Student: The target is a bacterial translation initiation inhibitor.

Target sequence: MGIPTFMMFDAAPDACAPYSHVVESDGWLWITGQMPNYPDDHAKPLPDGIEAQTRNVMHNLEIVLGELGIGFGNVVQTRAFLTEFKRDYESFNGVYKSYFEPGKLPARTCIGVTALALDALVEVDFVARRP

Starting binder sequence: RNLDDLSAAELQRLIQDIIRRAMEDFRRRNPDRLDPDEDDLRDFADRFERAGFEAGSDSDEGIVIVGYTQRGRRRVLIIEIRRGRVLVFTRPLR

Predicted starting complex, target first:
């Protein structure tokens, strides 16, 4: 049984809440949910609209994946949380799917929620597997 | 041996394998103790050095420091074992 490691990366957005960026056990990687904030300027307002916010979320996840030495192709599960589910679901999907190879989409839960931090429209987390 | 030949995925796997084996050996030798002492931290660092990393330990801070390059960028890995947990902090060097 593997000993979990709790990882933080200076390149990823700062943890302003009690969490690790990644927890690893036995090659499995639980990657903290990312919001559409900017990694180099946490005071910068979020961009307008679901498409720009989704791109920011996926960029922040890409930073974490890069620190782990892996990519989107190593993601096995995602959870997506939308505050305006009915309005934004199709536009979110359009941007979201562009980051994955066709035929290699991760398992997913995508749901509507009441609110997210920073008044974000979207948050996404990953479970990944080292190759 | 030559870390420059490893992909990023291979490099990160090697790092985690070294941590895992060092902790397994430490716990086997010390079933009643949660945290490594100076000699244990030196052993952790030596394992990284044998694999080709630049590494060292600081017993006063209770950490192992590992330097490596991934995709052309220098990074520093700070490993702390505290209350039986392994905490890893990665930062760019420069």
């Amino acid at each position: 049984m593997g000993i979990p490691t709790f990882m933080m990366f200076d390149a990823a957005p700062d943890a302003c809440a009690p969490y690790s960026h990644v927890v690893e056990s036995d090659g499995w990687l639980w990657i903290t949910g990312q919001m559409p904030n900017y990694p180099d300027d946490h005071a910068k307002p979020l961009p307008d609209g679901i498409e720009a916010q989704t791109r920011n979320v996926m960029h922040n996840l890409e930073i974490v994946l890069g620190e782990l030495g892996i990519g989107f192709g190593n993601v096995v599960q995602t959870r997506a949380f939308l505050t305006e589910f009915k309005r934004d679901y199709e536009s979110f999907n359009g941007v979201y799917k562009s980051y994955f190879e066709p035929g290699k989409l991760p398992a997913r839960t995508c749901i509507g929620v009441t609110a997210l931090a920073l008044d974000a429209l979207v948050e996404v987390d990953f479970v990944a597997r080292r190759p | 041996r030559n870390l420059d030949d490893l992909s990023a995925a291979e490099l990160q796997r090697l790092i985690q394998d070294i941590i895992r084996r060092a902790m397994e050996d430490f716990r086997r030798r010390n079933p009643d103790r949660l945290d490594p002492d100076e000699d244990d931290l030196r052993d952790f660092a030596d394992r990284f050095e044998r694999a080709g990393f630049e590494a060292g330990s600081d017993s006063d801070e209770g950490i192992v420091i590992v330097g490596y390059t991934q995709r052309g960028r220098r990074r520093v890995l700070i490993i702390e074992i505290r209350r039986g947990r392994v905490l890893v902090f990665t930062r760019p060097l420069r």

Tutor: All structures and outcomes here are predicted rather than measured, and real binding may differ.

Student: The binder's R91, on strand 4, forms a salt bridge with target D10. What does R91K do?

Tutor: It is expected to make little difference, so the starting design remains the baseline. Lysine still touches D10 but loses the salt bridge, suggesting that this bridge is dispensable. Binder V86 also loses its packing against target T5.

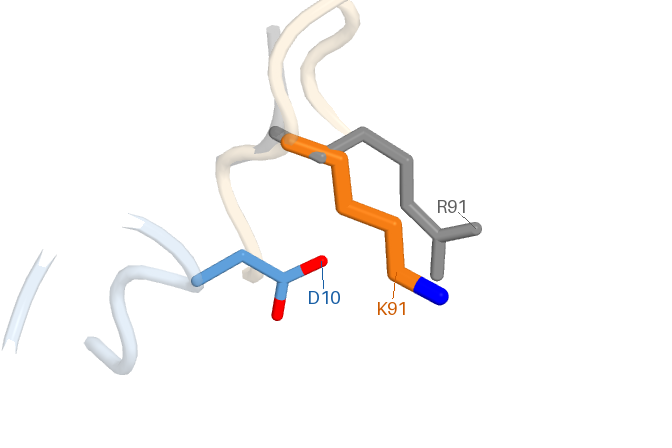
R91K beside target D10, with the old side chain gray, the new one orange and target residues blue. Only one of the repeated predictions is pictured each time, with dashes for its possible hydrogen bonds; a bond that most other predictions lack is treated as absent in the text.

Student: A8, in the binder's first helix, rests against target G69. How about A8P?

Tutor: That is predicted to destabilize the complex greatly, leaving no reliable placement for the binder. Proline restricts the backbone, but there are no contacts to show whether that matters here.

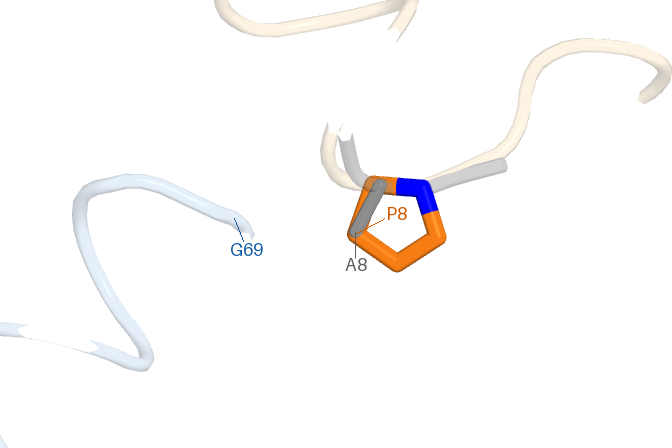
A8P beside target G69.

Student: On the same helix, R13 hydrogen-bonds to the backbone of target P131. And R13H?

Tutor: It is far inferior by the score, and the binding mode becomes uncertain. Histidine may lack the reach to replace arginine's hydrogen bond.

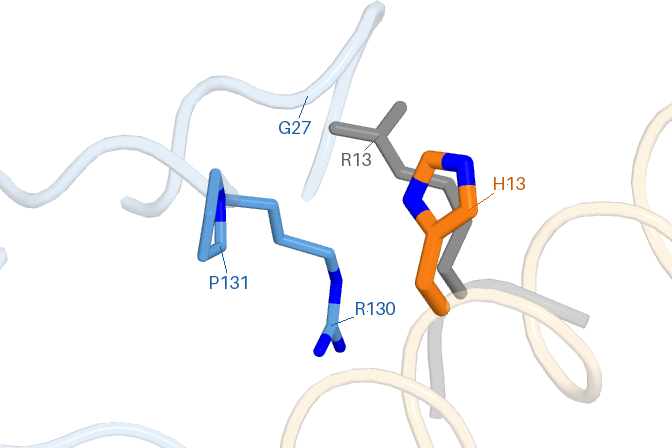
R13H with target G27, R130 and P131.

Student: R13L/R27W changes that arginine and another on helix 1, which lies against target I3. What happens?

Tutor: The pair is computed to be very unfavorable, with no dependable pose. Leucine's side chain cannot donate a hydrogen bond, though the bulky tryptophan could also be responsible.

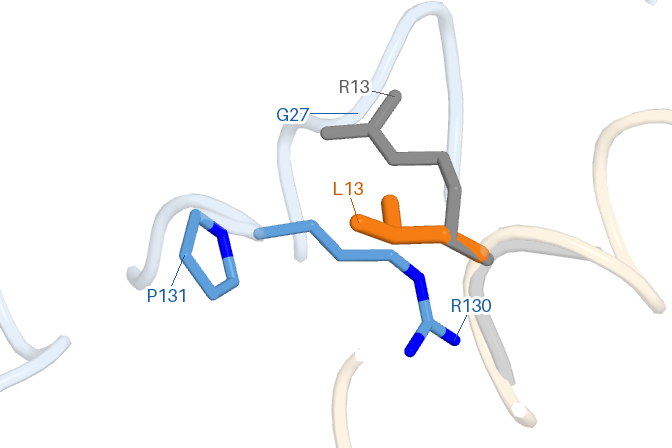
R13L with target G27, R130 and P131.

Student: Binder Q16, also on helix 1, hydrogen-bonds to target T5 and touches target E24. How does Q16R fare?

Tutor: It is expected to hurt badly. Arginine could in principle pair with E24, but no clear arrangement emerges. Perhaps this site suits glutamine's size and neutrality.

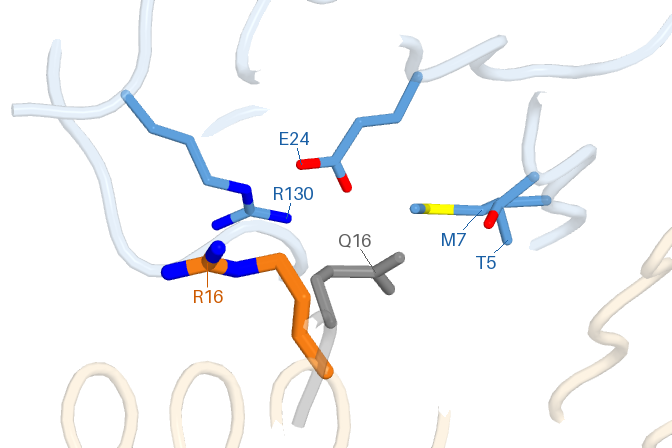
Q16R with target T5, M7, E24 and R130.

Student: In the binder, Q12 on helix 1 meets target L68, and L87 on strand 4 meets target F6. What about Q12L/L87M?

Tutor: This variant is expected to reduce affinity sharply. Its placement is unresolved, so I cannot tell which substitution is responsible, even though both offer hydrophobic side chains to hydrophobic partners.

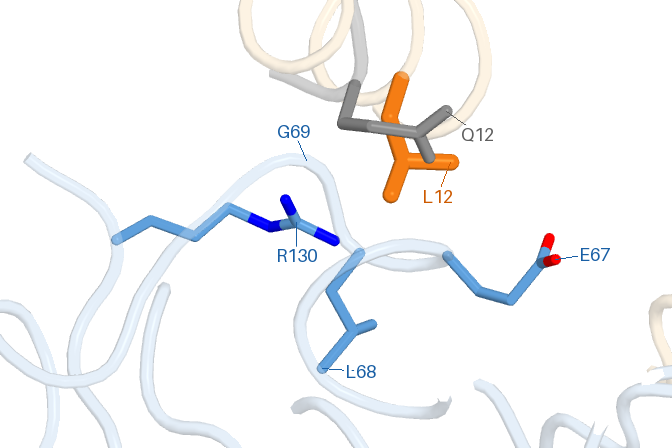
Q12L with target E67, L68, G69 and R130.

Student: Q12V/R75K changes that glutamine along with R75, on binder strand 3, which forms a salt bridge with target E67. What is the result?

Tutor: Strong destabilization is predicted, again without a trustworthy pose. Valine is a poor helix former, and lysine keeps the charge but alters its geometry. Either could contribute.

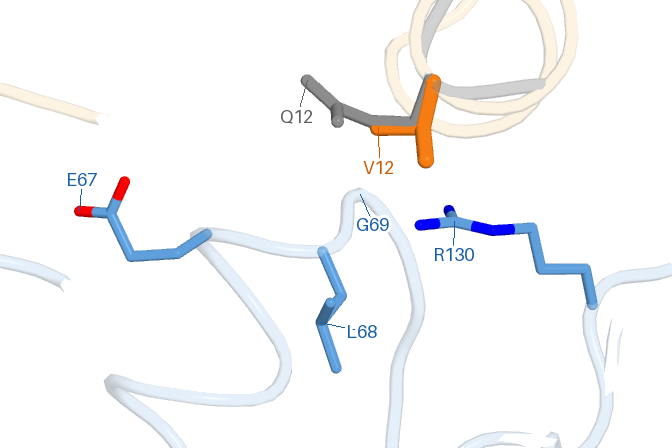
Q12V with target E67, L68, G69 and R130.

Student: Binder Q70, on strand 2, hydrogen-bonds to target G66's backbone. Binder T90, on strand 4, pairs backbones with target M8 and D10 and touches target F9. How does Q70N/T90W compare?

Tutor: It is inferior by the score, and its contacts are uncertain. Asparagine may fall short of G66, or tryptophan may crowd the paired strands.

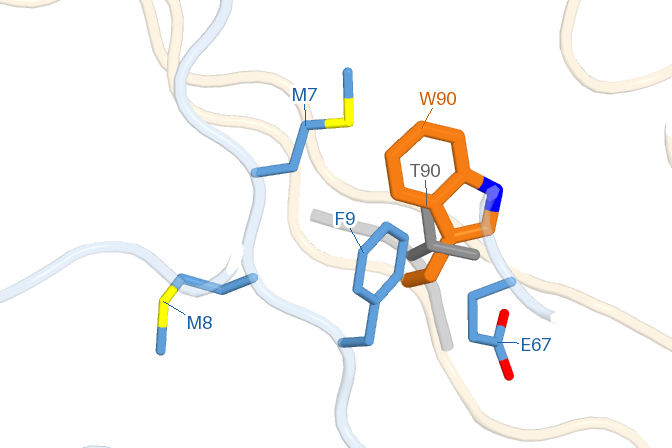
T90W with target M7, M8, F9 and E67.

Student: What about A8P/Q16R, combining the substitution beside target G69 with the one beside target T5 and E24?

Tutor: Together they are computed to be highly unfavorable, as each is alone. The binder has no convincing position, and neither substitution appears to compensate for the other.

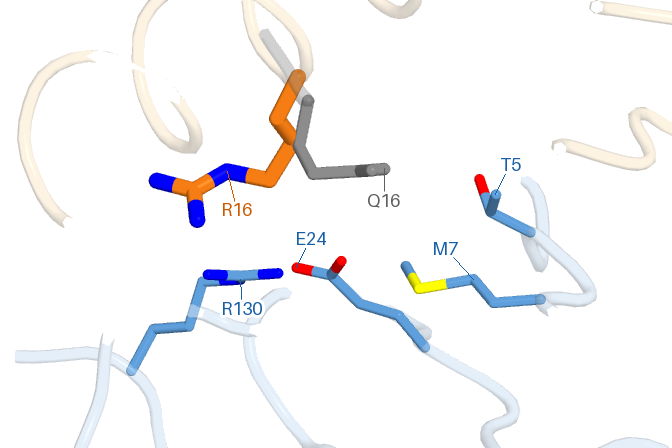
Q16R with target T5, M7, E24 and R130.

Student: A8P/V88T joins the substitution beside target G69 to one on strand 4, where V88 touches target T5 and pairs backbones with target F6 and M8. What follows?

Tutor: This variant is predicted to stabilize the complex greatly, and it becomes the baseline. Both positions keep their contacts, so those don't explain the gain. Since A8P alone hurts, V88T makes the difference, at least alongside proline. Threonine retains valine's strand-friendly branching, and its hydroxyl may suit the polar T5.

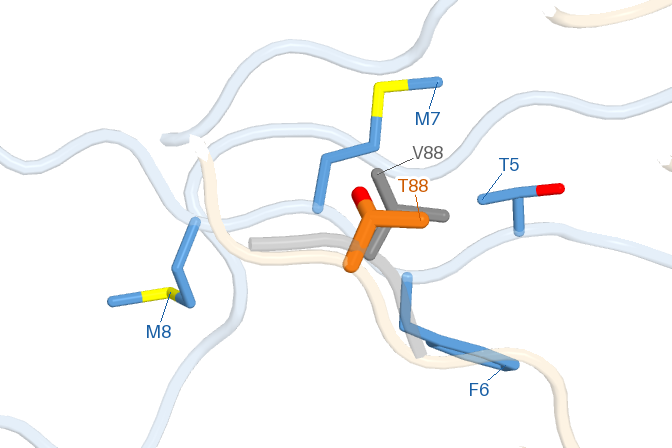
V88T with target T5, F6, M7 and M8.

Student: From that baseline, Q70M replaces the glutamine bonded to target G66's backbone. What is expected?

Tutor: It is expected to hurt considerably, leaving the pose in doubt. Methionine has a similar length but no amide, so losing that hydrogen bond is a plausible cause.

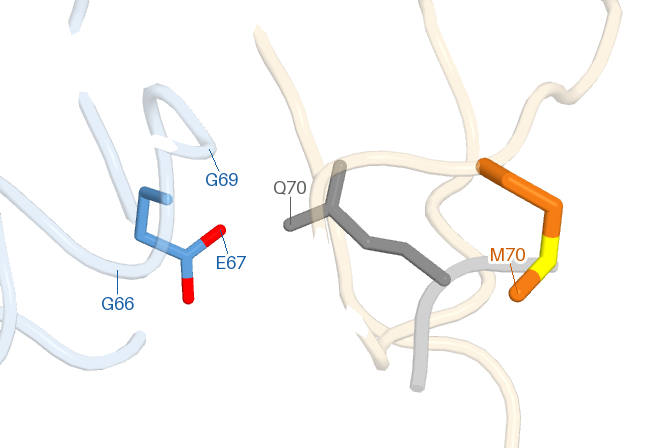
Q70M with target G66, E67 and G69.

Student: On binder strand 4, F89 lies against target M8 and D10, and P92 also touches D10. How about F89Y/P92F?

Tutor: The variant is far inferior by the score and cannot be placed reliably. The added hydroxyl, the new ring or the loss of proline's rigidity might be responsible.

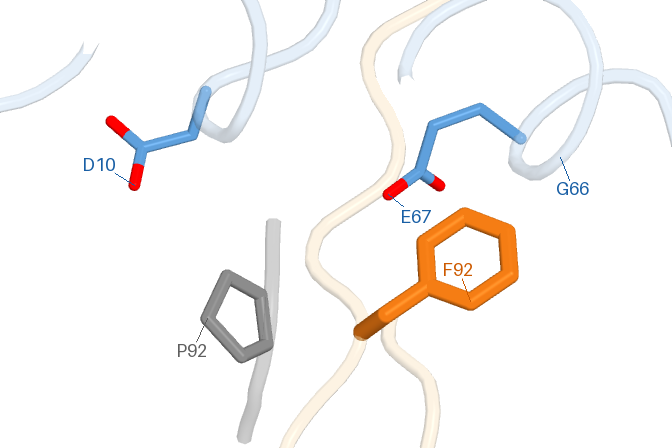
P92F with target D10, G66 and E67.

Student: And L87Y, at the leucine that contacts target F6?

Tutor: A large drop in affinity is expected. With no settled pose, it is unclear why tyrosine fares poorly in this baseline.

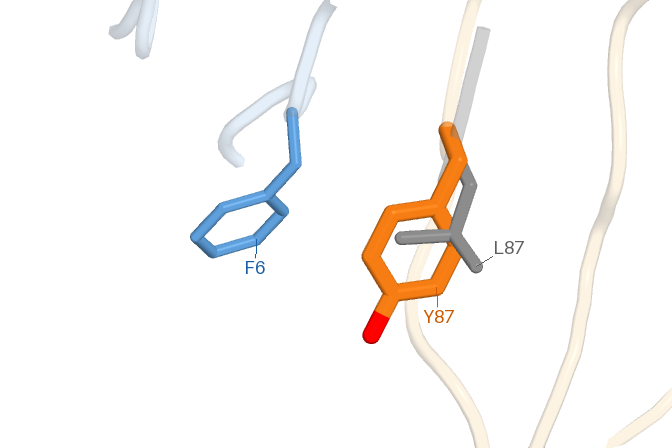
L87Y beside target F6.

Student: F89R replaces the ring lying against target M8 and D10. What does that do?

Tutor: It is expected to help, and it joins A8P/V88T in the baseline. Arginine keeps both contacts and adds a salt bridge with D10. Its long hydrocarbon stem probably preserves the packing while its charged tip complements the aspartate.

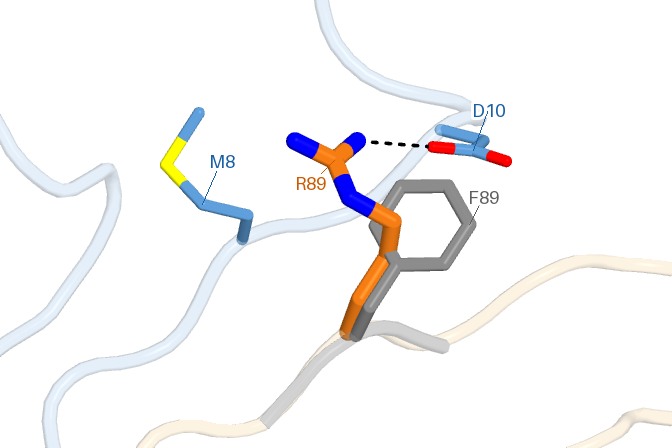
F89R with target M8 and D10.

Student: On strand 4, binder R85 rests on target F6, while R91 still bridges to target D10. What about R85L/R91K?

Tutor: The pair is computed to be roughly neutral, so the baseline stays. Leucine maintains the F6 contact, which suggests that it needs no charge. Lysine again touches D10 without a salt bridge.

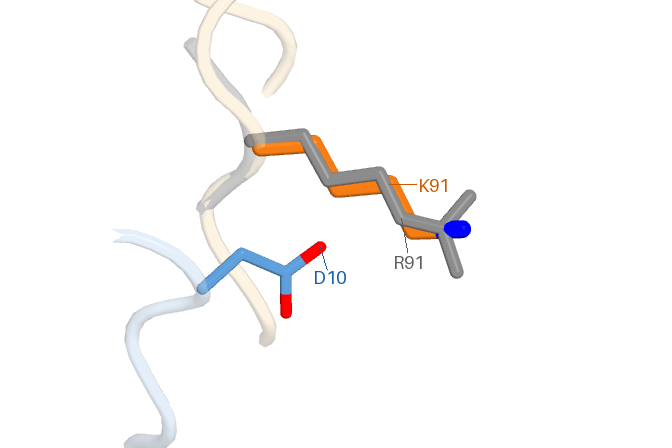
R91K beside target D10.

Student: F44M/R91K changes the same partner of target D10, plus a helix 2 residue with no consistent target contact. How does it compare?

Tutor: It is about level by the score and is not kept. Binder M44 makes no lasting contact either, K91 loses the bridge, and L87 gains packing against target F6. These shifts seem to matter little overall.

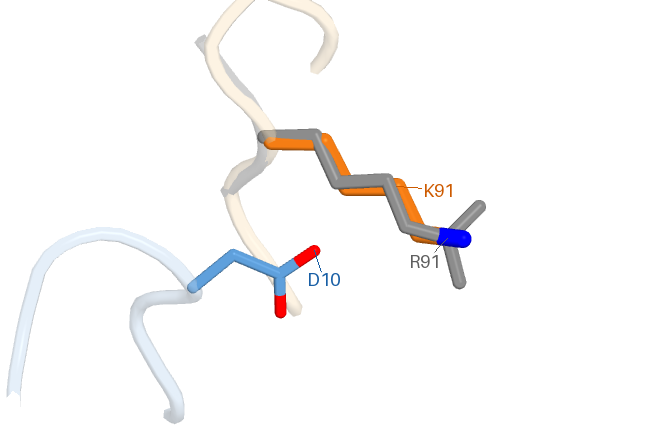
R91K beside target D10.

Student: Binder I63, on strand 2, has no regular target partner, and L87 now only grazes target F6. What happens with I63T/L87Y?

Tutor: Predicted stability is essentially unchanged, as is the baseline. Tyrosine settles against F6, while threonine gains no steady partner. L87Y is thus tolerated here, possibly because of I63T or the arginine now at binder position 89.

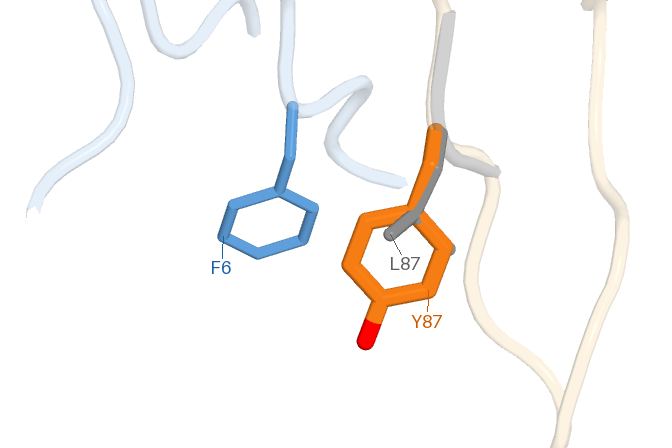
L87Y beside target F6.

Student: Binder P8 sits against target G69, and R13 now hydrogen-bonds to the backbones of target R130 and P131. What about P8I/R13L?

Tutor: It is expected to reduce affinity greatly. Isoleucine still meets G69, but leucine merely brushes R130. Binder A9 now packs against G69, losing its backbone bond there and its P131 contact, and binder Q70 loses its bond to target G66. Removing arginine may loosen this whole patch, although P8I could share the blame.

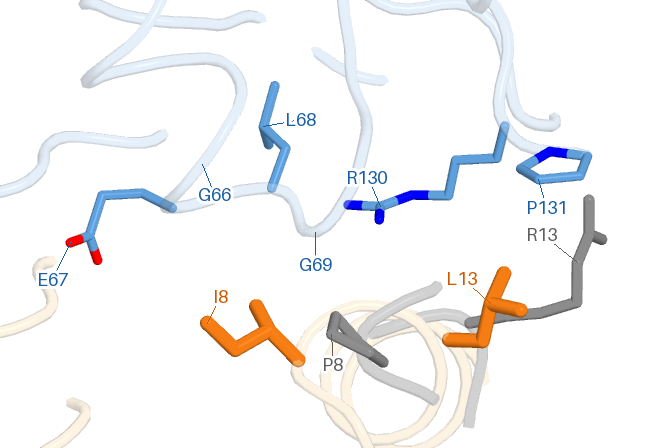
P8I/R13L with target G66, E67, L68, G69, R130 and P131.

Student: Binder Q16 now leans on target E24, and R71, in a binder loop, skims target G66. How does Q16D/R71H fare?

Tutor: It is computed to be strongly unfavorable, with no well-defined binding mode. Aspartate may repel E24, but its effect cannot be separated from the histidine's.

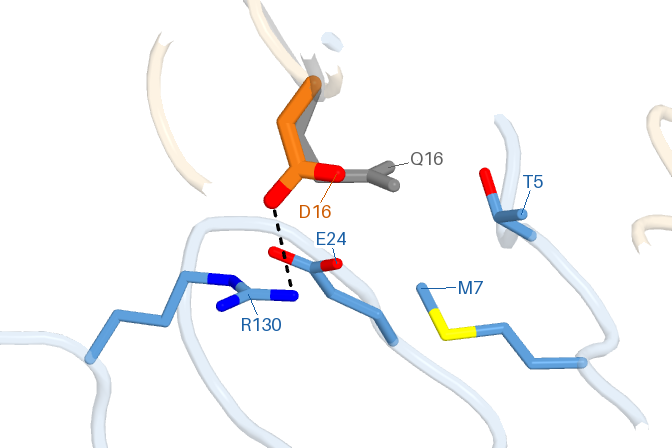
Q16D with target T5, M7, E24 and R130.

Student: Which design is best overall?

Tutor: The one carrying A8P/V88T/F89R. It is far superior to the start by the score, and its interface is predicted with confidence.

Final binder sequence: RNLDDLSPAELQRLIQDIIRRAMEDFRRRNPDRLDPDEDDLRDFADRFERAGFEAGSDSDEGIVIVGYTQRGRRRVLIIEIRRGRVLTRTRPLR

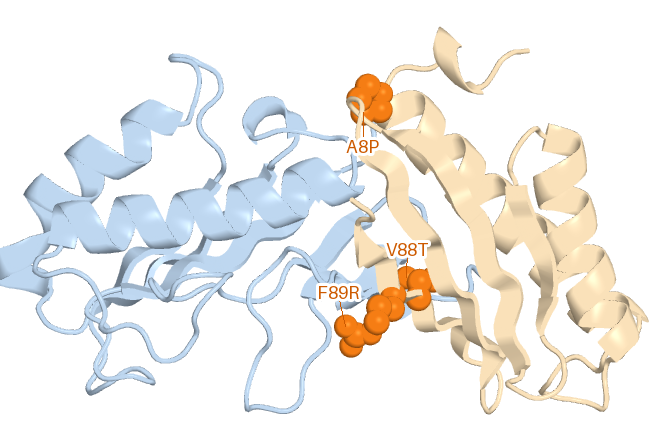
The final complex, with the target pale blue, the binder pale orange and side chains that differ from the start as orange spheres.

Student: What does this target want from a binder?

Tutor: The predictions favor a strand whose backbone, at binder V86, T88 and T90, pairs with target F6, M8 and D10. Along it, they prefer threonine at 88 beside target T5, at least with proline at binder position 8, and arginine at 89 to cover target M8 and pair with D10. Binder positions 85 and 91 appear more forgiving, accepting leucine and lysine respectively.

Around that strand, they favor keeping the binder's long hydrogen-bond donors: R13 for the backbone of target R130 and P131, and Q70 for that of target G66. Neutral Q16 is preferred beside target E24. The best design also retains binder A9 against target G69, Q12 against target L68, M23 and R27 against target I3, and R75 paired with target E67, although no variant isolates their roles.

The predictions argue against shortening R13, removing Q70's amide, placing a charge at 16, or using A8P without V88T. Large aromatics at binder positions 90 and 92 are suspect, though seen only in pairs of substitutions, and tyrosine at 87 depends on the surrounding sequence.